Fitting a nanobody to a DUF4911 protein

The surface this nanobody covers is helical, mixing acidic side chains with aromatic and other hydrophobic ones. It belongs to a DUF4911 domain-containing protein from Bacteroidota. Nothing here was measured: every structure and effect on binding is computed.

Target sequence: MKPPIYKTKEMESKLIIKRYKIPEDLLMDILRILFGNNIKHKIIGIQQVQNSVLLNVNFDLNSIKNREAKENMEGILADYSEYMKGLLGDTVLMLDEDDDETEY

Starting nanobody: EVQLVESGGGLVQAGESLRLSCAASGSNVSSAPWGWYRQPPGKQREGVAAIITDTVKLYAESVKGRFAISKANAKNTVYLQMNSLRPEDTAVYYCKVIRGRRRYWGQGTQVTVSS

A model of the two together, with the target as the first chain:
């Protein structure tokens, strides 16, 4: 029996891990997207001052479901940041731009 | 192309309630995030409330507990229920939708709260 883990290097090269800072308000919505698409993820920390959770997400960019899920959750994060900026002013939302707002 | 029309504004006394509506046409945006902003006289436009997903709603601190955002997906419409209105709530209220990295604004509806 051949080991299935050695398919092609092209498929392995499209596996990525991306780190996100997720506002607590969005955590369940993000987790539902990840669970609904069977996407592996790991909570790696909590930033209490910013009410955020640090999350590593393992995407398989060979998968259409994974690419759509990534686009969806990143869109939600970007929209949240924009509306929050309007509610609280510019300075609060600036701290999130690199990590959680990388849209890709 | 999305077109937004606000309605429901008017003149009310402090302590009264108003319900604003924002109807979208041109495309179905019921699944998109919606927001309400306001521009008080002589001041910059500020955010009031947003509905990001069916469950995630955001409010400015000054309106928490008094205002409530909701949407009717079948009607392609978002609402802002404004209770316990105060003179400082006087402003032109605008709705906003983000779709495909584009931002659409309505023309605004005047809300005036007299003491």
């Amino acid at each position: 029996m051949k080991p299935p883990i050695y398919k092609t290097k092209e498929m392995e090269s499209k596996l990525i891990i991306k780190r996100y800072k997720i506002p607590e308000d969005l955590l369940m919505d993000i987790l539902r997207i990840l669970f609904g698409n069977n996407i592996k993820h790991k909570i790696i920390g909590i930033q209490q001052v910013q009410n955020s959770v640090l999350l590593n997400v393992n995407f398989d960019l060979n998968s259409i479901k994974n690419r759509e899920a990534k686009e969806n959750m990143e869109g939600i994060l970007a929209d949240y940041s924009e509306y929050m900026k309007g509610l609280l002013g510019d300075t609060v939302l600036m701290l999130d731009e690199d990590d959680d707002e990388t849209e890709y | 192309e999305v077109q937004l029309v606000e309605s429901g504004g008017g003149l009310v006394q402090a302590g009264e309630s108003l319900r604003l509506s924002c109807a979208a046409s041109g495309s179905n945006v019921s699944s998109a995030p919606w927001g309400w902003y306001r521009q008080p006289p002589g001041k910059q436009r500020e955010g009031v409330a947003a509905i990001i997903t069916d469950t995630v709603k955001l409010y400015a601190e000054s309106v928490k507990g008094r205002f409530a955002i909701s949407k009717a997906n079948a009607k392609n419409t978002v609402y802002l229920q404004m209770n316990s209105l105060r003179p400082e709530d006087t402003a032109v209220y605008y709705c906003k939708v983000i779709r495909g990295r584009r931002r659409y604004w309505g023309q605004g509806t005047q809300v005036t709260v007299s003491s």

Numbering runs sequentially along each chain, without an antibody scheme. Each round makes substitutions in the nanobody and is compared with the incumbent, the best design so far.

Do isoleucine 52 to leucine and threonine 55 to valine damage binding? Prediction: they do, severely. In CDR2, Ile52 rests against target Tyr80 and Tyr83, while Thr55 grazes target Asp29. No reliable complex emerges. Altered branching may spoil the aromatic fit, but the lost hydroxyl could also matter.

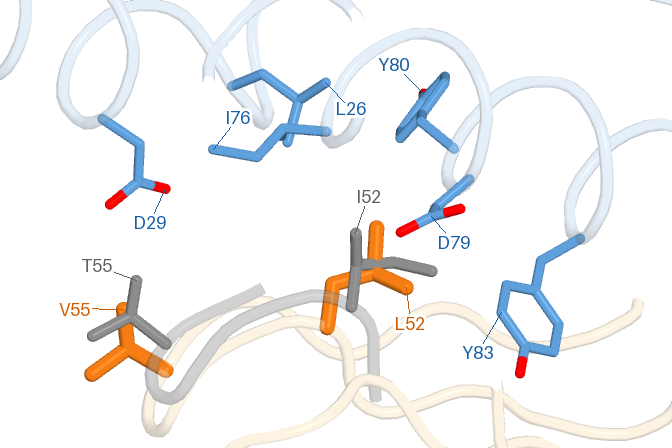
Positions 52 and 55 near target Asp29, Tyr80 and Tyr83, with old side chains gray, new ones orange and target residues blue. Here and below, any dashes link polar atoms that lie close in one sampled model; the text follows the consensus of the predictions, so the two can differ.

Would threonine 53 to serine and arginine 103 to aspartate hurt the grip? Prediction: yes, badly. Thr53 hydrogen-bonds to target Asp29, and CDR3's Arg103 forms a salt bridge with target Glu82. The variant cannot be placed with confidence, plausibly because aspartate would confront a like charge.

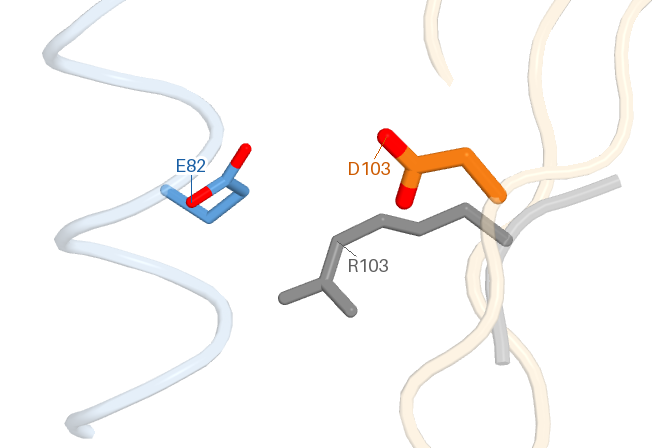
Arginine 103 to aspartate beside target Glu82.

With valine 56 to threonine and arginine 103 to lysine, is the incumbent's binding retained, exceeded or missed? Prediction: missed by far. Val56 touches target Asp25, Leu26 and Tyr80. These substitutions preserve shape and charge respectively, yet no dependable pose results. Lysine may not reproduce arginine's pairing with target Glu82.

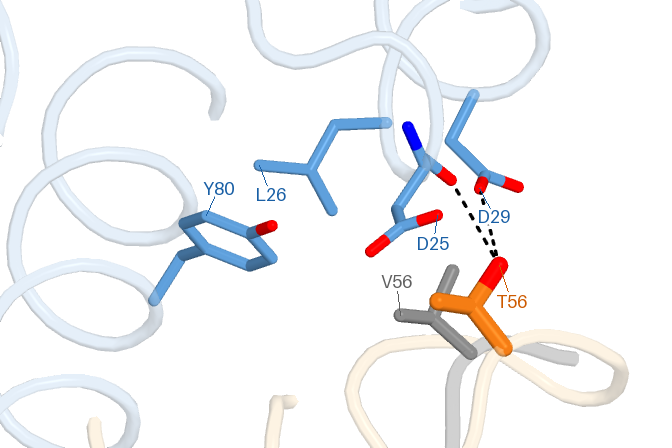
Valine 56 to threonine near target Asp25, Leu26 and Tyr80.

Do glycine 35 to tryptophan, tyrosine 59 to leucine and valine 97 to leucine make the nanobody stickier? Prediction: no, much less sticky. Gly35 makes a backbone hydrogen bond to target Tyr83, while the others only brush the target. The pose becomes uncertain, perhaps because tryptophan finds no room.

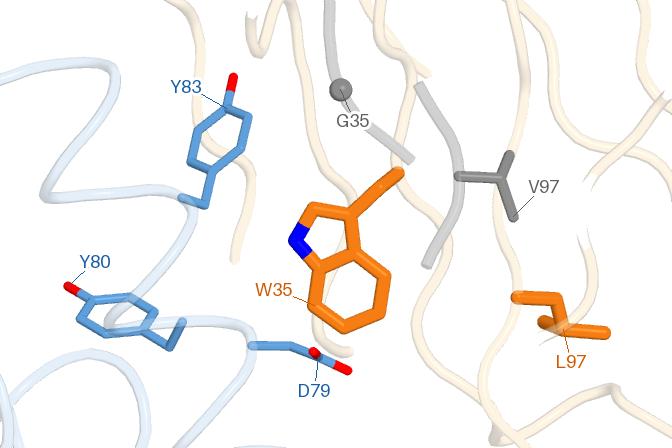
Glycine 35 to tryptophan and valine 97 to leucine near target Tyr83.

Is binding damaged by asparagine 28 to aspartate, arginine 99 to phenylalanine and arginine 102 to glycine? Prediction: it isn't; binding is stable. None of these loop positions steadily touches the target before or after, although Arg103 loses its packing against target Glu82. The incumbent stays.

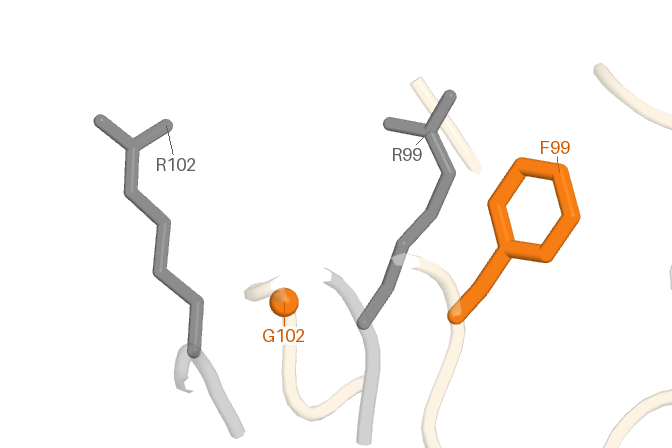
Arginine 99 to phenylalanine and arginine 102 to glycine, with no target residue close enough to draw.

Would alanine 50 to tyrosine and lysine 96 to phenylalanine loosen the hold? Prediction: yes, greatly. Both original residues lie against target Tyr83, and Lys96 also pairs with target Glu82. No convincing complex forms; the rings remove that charge pairing and probably crowd the tyrosine.

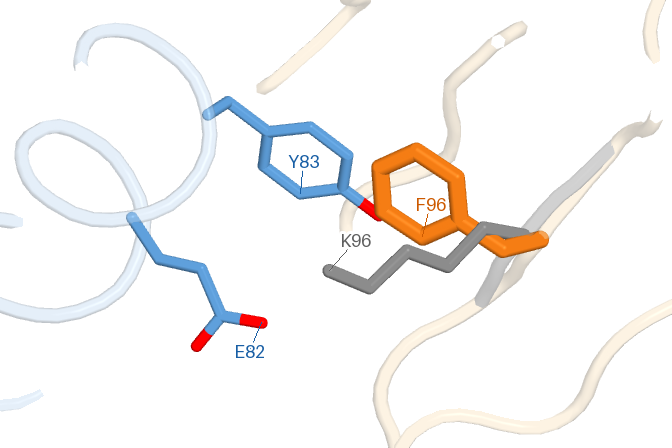
Lysine 96 to phenylalanine, laid onto the earlier pose beside target Glu82 and Tyr83.

Does a variant with arginine 99 to phenylalanine and glycine 100 to asparagine match, exceed or trail the incumbent? Prediction: it exceeds it, and both substitutions carry forward. Neither CDR3 position has steady target contact, old or new, and Arg103 again loses packing on target Glu82. The contacts do not explain the gain.

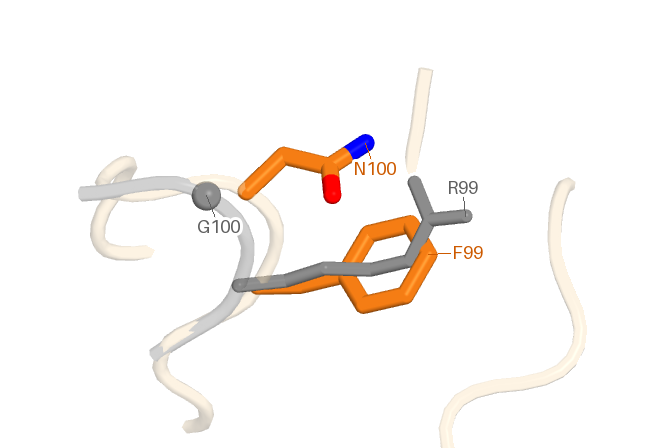
Arginine 99 to phenylalanine and glycine 100 to asparagine, with no target residue within drawing range.

Do threonine 53 to glutamate and lysine 96 to arginine add stickiness? Prediction: no, they cost a great deal. The model finds no trustworthy pose. Glutamate would put negative charge where Thr53 bonds to target Asp29, and arginine may fit poorly in Lys96's place by target Glu82 and Tyr83.

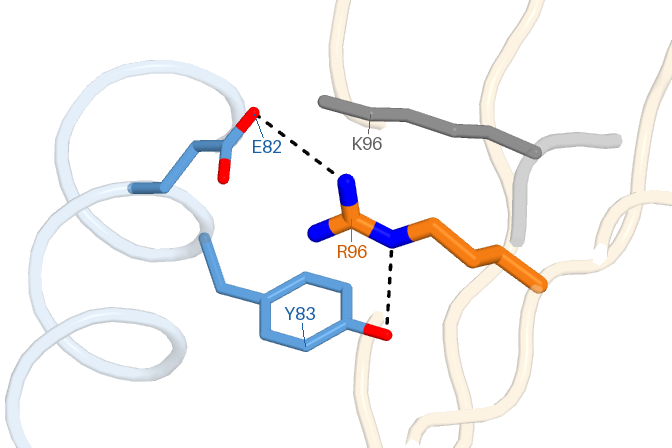
Lysine 96 to arginine beside target Glu82 and Tyr83.

Do proline 33 to phenylalanine and lysine 96 to arginine harm binding? Prediction: they do; it suffers heavily. CDR1's Pro33 nestles against target Asp79 and Tyr83, with a backbone hydrogen bond to the latter. Placement is again unreliable. Arg96 is a recurring suspect, but a bulky Phe33 could also be responsible.

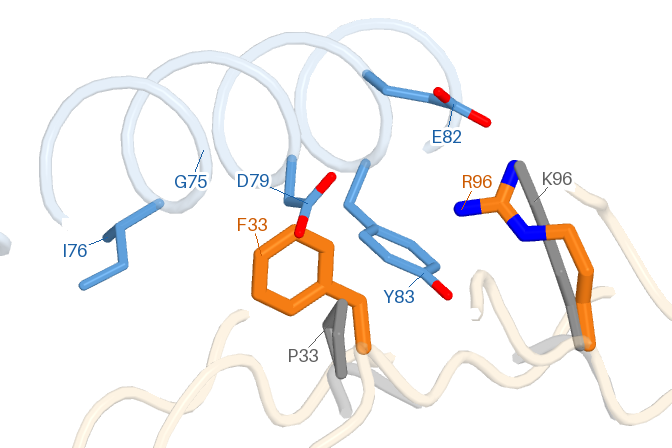
Proline 33 to phenylalanine and lysine 96 to arginine, laid onto the earlier pose near target Asp79, Glu82 and Tyr83.

Would threonine 55 to arginine and isoleucine 98 to threonine hurt the grip? Prediction: no, they improve it, giving a new incumbent. Arg55 trades threonine's hydrogen bond with target Asp29 for a salt bridge and lies against target Met28 and Asp29, despite the target's positive Arg32 nearby. Ile98 only packed against target Glu82 and Tyr83; Thr98 keeps the tyrosine contact and adds side-chain and backbone hydrogen bonding to it. Elsewhere, Ile52 reaches target Asp79, Arg103 regains its packing, and Tyr37 leaves target Tyr83. Better polar pairing may explain the gain, though neither substitution is isolated.

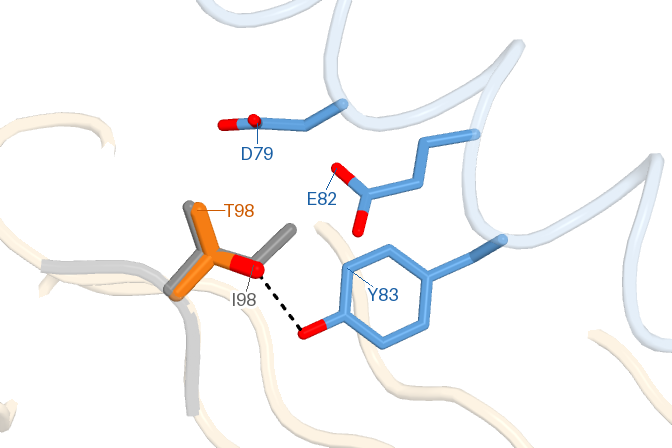
Isoleucine 98 to threonine near target Asp79, Glu82 and Tyr83.

With alanine 50 to lysine, isoleucine 52 to tryptophan and leucine 58 to phenylalanine, does binding rise, hold or fall? Prediction: it falls sharply. Lys50 gains a salt bridge and Trp52 a hydrogen bond with target Asp79, but the nanobody shifts. Phe58 loses leucine's contacts with target Tyr80 and Met84, Pro33 leaves target Tyr83, and the backbone bond between framework Gly47 and target Gly86 breaks. The new bonds apparently cannot repay the disturbed fit.

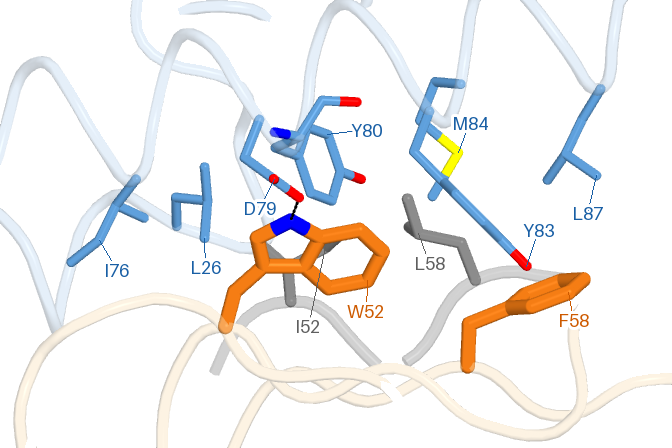
Isoleucine 52 to tryptophan and leucine 58 to phenylalanine near target Asp79, Tyr80, Tyr83, Met84 and Leu87.

Is the nanobody stickier with glycine 35 to isoleucine, valine 56 to tyrosine and valine 97 to methionine? Prediction: no, far less sticky. Gly35 and Val97 skim target Tyr83, and Val56 meets target Asp25, Leu26 and Tyr80. All grow and no pose is credible, which suggests crowding.

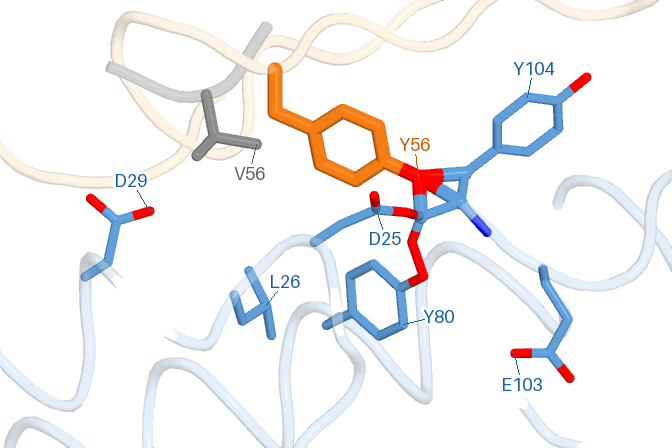
Valine 56 to tyrosine near target Asp25, Leu26, Tyr80 and Tyr104.

Does binding suffer from arginine 55 to lysine, leucine 58 to serine and tyrosine 59 to serine? Prediction: it does, greatly, with no secure pose. Lysine preserves the charge facing target Asp29, and Tyr59 hardly touches the target. The likelier cost is Leu58's hydrophobic cover over target Tyr80, Met84 and Leu87.

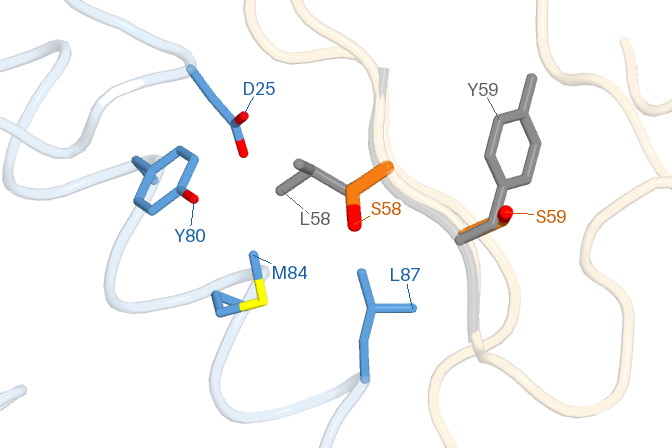
Leucine 58 and tyrosine 59 to serine, laid onto the earlier pose near target Tyr80, Met84 and Leu87.

Would arginine 55 to isoleucine, leucine 58 to phenylalanine and tyrosine 59 to glycine weaken the grip? Prediction: yes, they would. The pose shifts, and Ile55 leaves target Asp29 for target Asp25 and Leu26, which Val56 no longer packs against. Phe58 and Gly59 merely graze target Leu87. Lys57's new salt bridge to target Asp25 seems insufficient compensation.

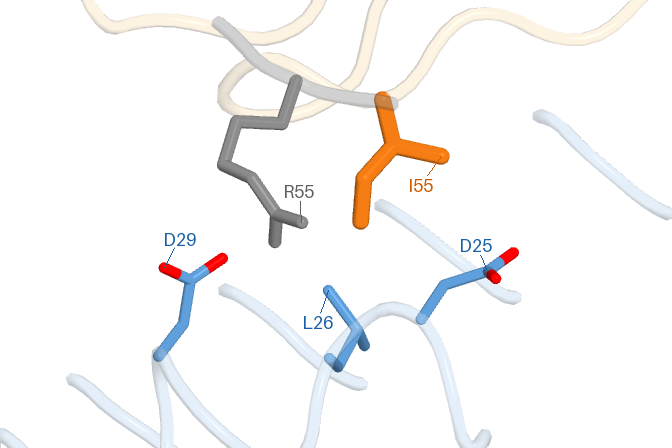
Arginine 55 to isoleucine near target Asp25, Leu26 and Asp29, with the old binder laid onto the new pose.

Do arginine 55 to serine and arginine 102 to glycine leave binding above, below or level with the incumbent's? Prediction: about level, so neither is kept. Ser55 replaces the salt bridge to target Asp29 with a hydrogen bond, and position 102 still lacks steady contact. A neutral donor apparently serves here too.

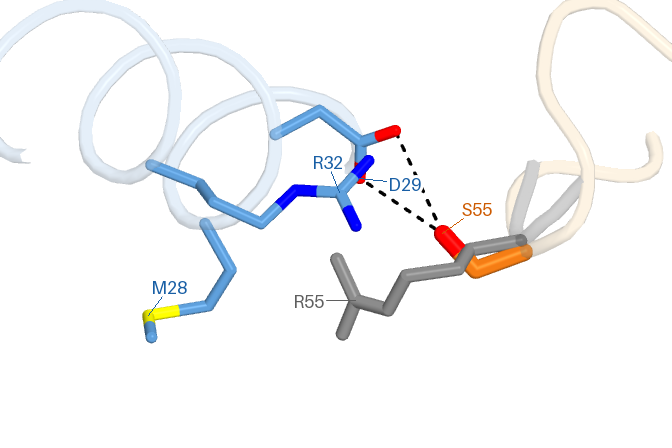
Arginine 55 to serine near target Met28, Asp29 and Arg32.

Does stickiness grow with proline 33 to tyrosine, glycine 35 to glutamine and arginine 103 to alanine? Prediction: no, it drops steeply. The model cannot settle on a complex. Added bulk beside target Tyr83 and the lost salt bridge to target Glu82 are both plausible causes.

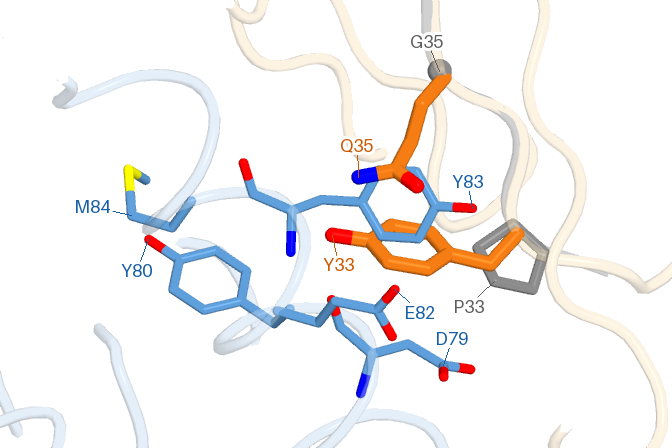
Proline 33 to tyrosine and glycine 35 to glutamine, laid onto the earlier pose near target Asp79 and Tyr83.

Do alanine 32 to serine, valine 56 to alanine and tyrosine 59 to phenylalanine damage binding? Prediction: they don't; binding improves, and all are kept. Position 32 stays without steady contact, and Phe59 brushes target Leu87 as tyrosine did. Ala56 gives up valine's packing and only skims target Asp25, Leu26 and Asp29, while Arg103 loses packing on target Glu82. The contacts offer no clear reason for the improvement.

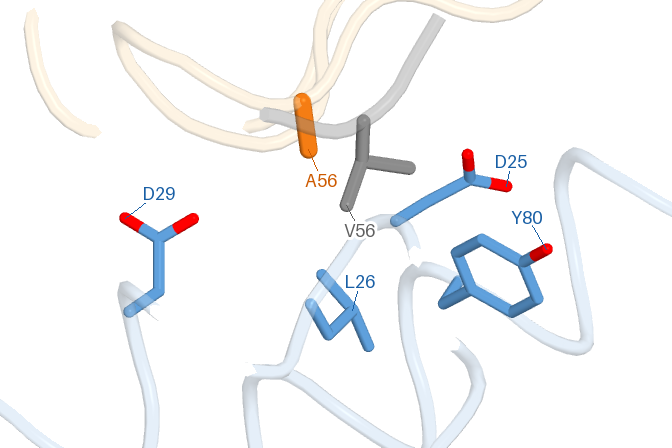
Valine 56 to alanine near target Asp25, Leu26, Asp29 and Tyr80.

This variant is the overall best, carrying Ser32, Arg55, Ala56, Phe59, Thr98, Phe99 and Asn100. Its modelled interface is confident, and its predicted binding far exceeds the starting design's.

Final nanobody: EVQLVESGGGLVQAGESLRLSCAASGSNVSSSPWGWYRQPPGKQREGVAAIITDRAKLFAESVKGRFAISKANAKNTVYLQMNSLRPEDTAVYYCKVTFNRRRYWGQGTQVTVSS

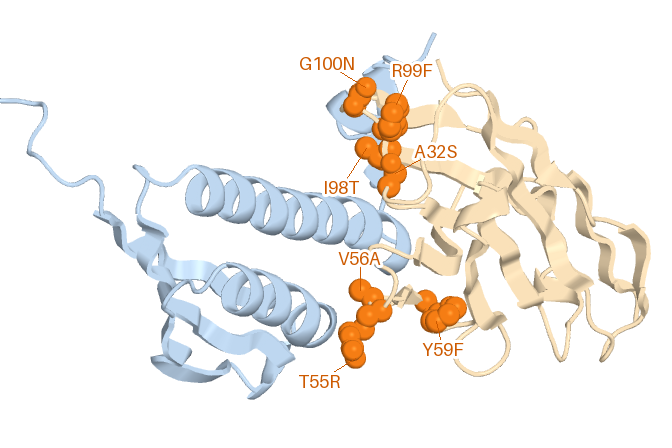
The final complex, with the target pale blue, the binder pale orange and side chains differing from the start as orange spheres.

The predictions favor a snug enclosure around target Tyr83, built from the nanobody's compact Pro33 and Ala50, hydrophobic Ile52 and hydrogen-bonding Thr98. Leu58 covers target Tyr80, Met84 and Leu87, and Gly47 makes a backbone bond to target Gly86. Target Glu82 suits the positive Lys96 and Arg103. Target Asp29 suits Thr53, with arginine or serine at binder position 55, while position 56 can be small.

The predictions disfavor bulk at binder positions 33, 35, 50 and 52, acids facing the target's acids, and replacing Leu58, Lys96 or Arg103, even with similar residues. Because substitutions always came in groups, these warnings about single positions remain inferences.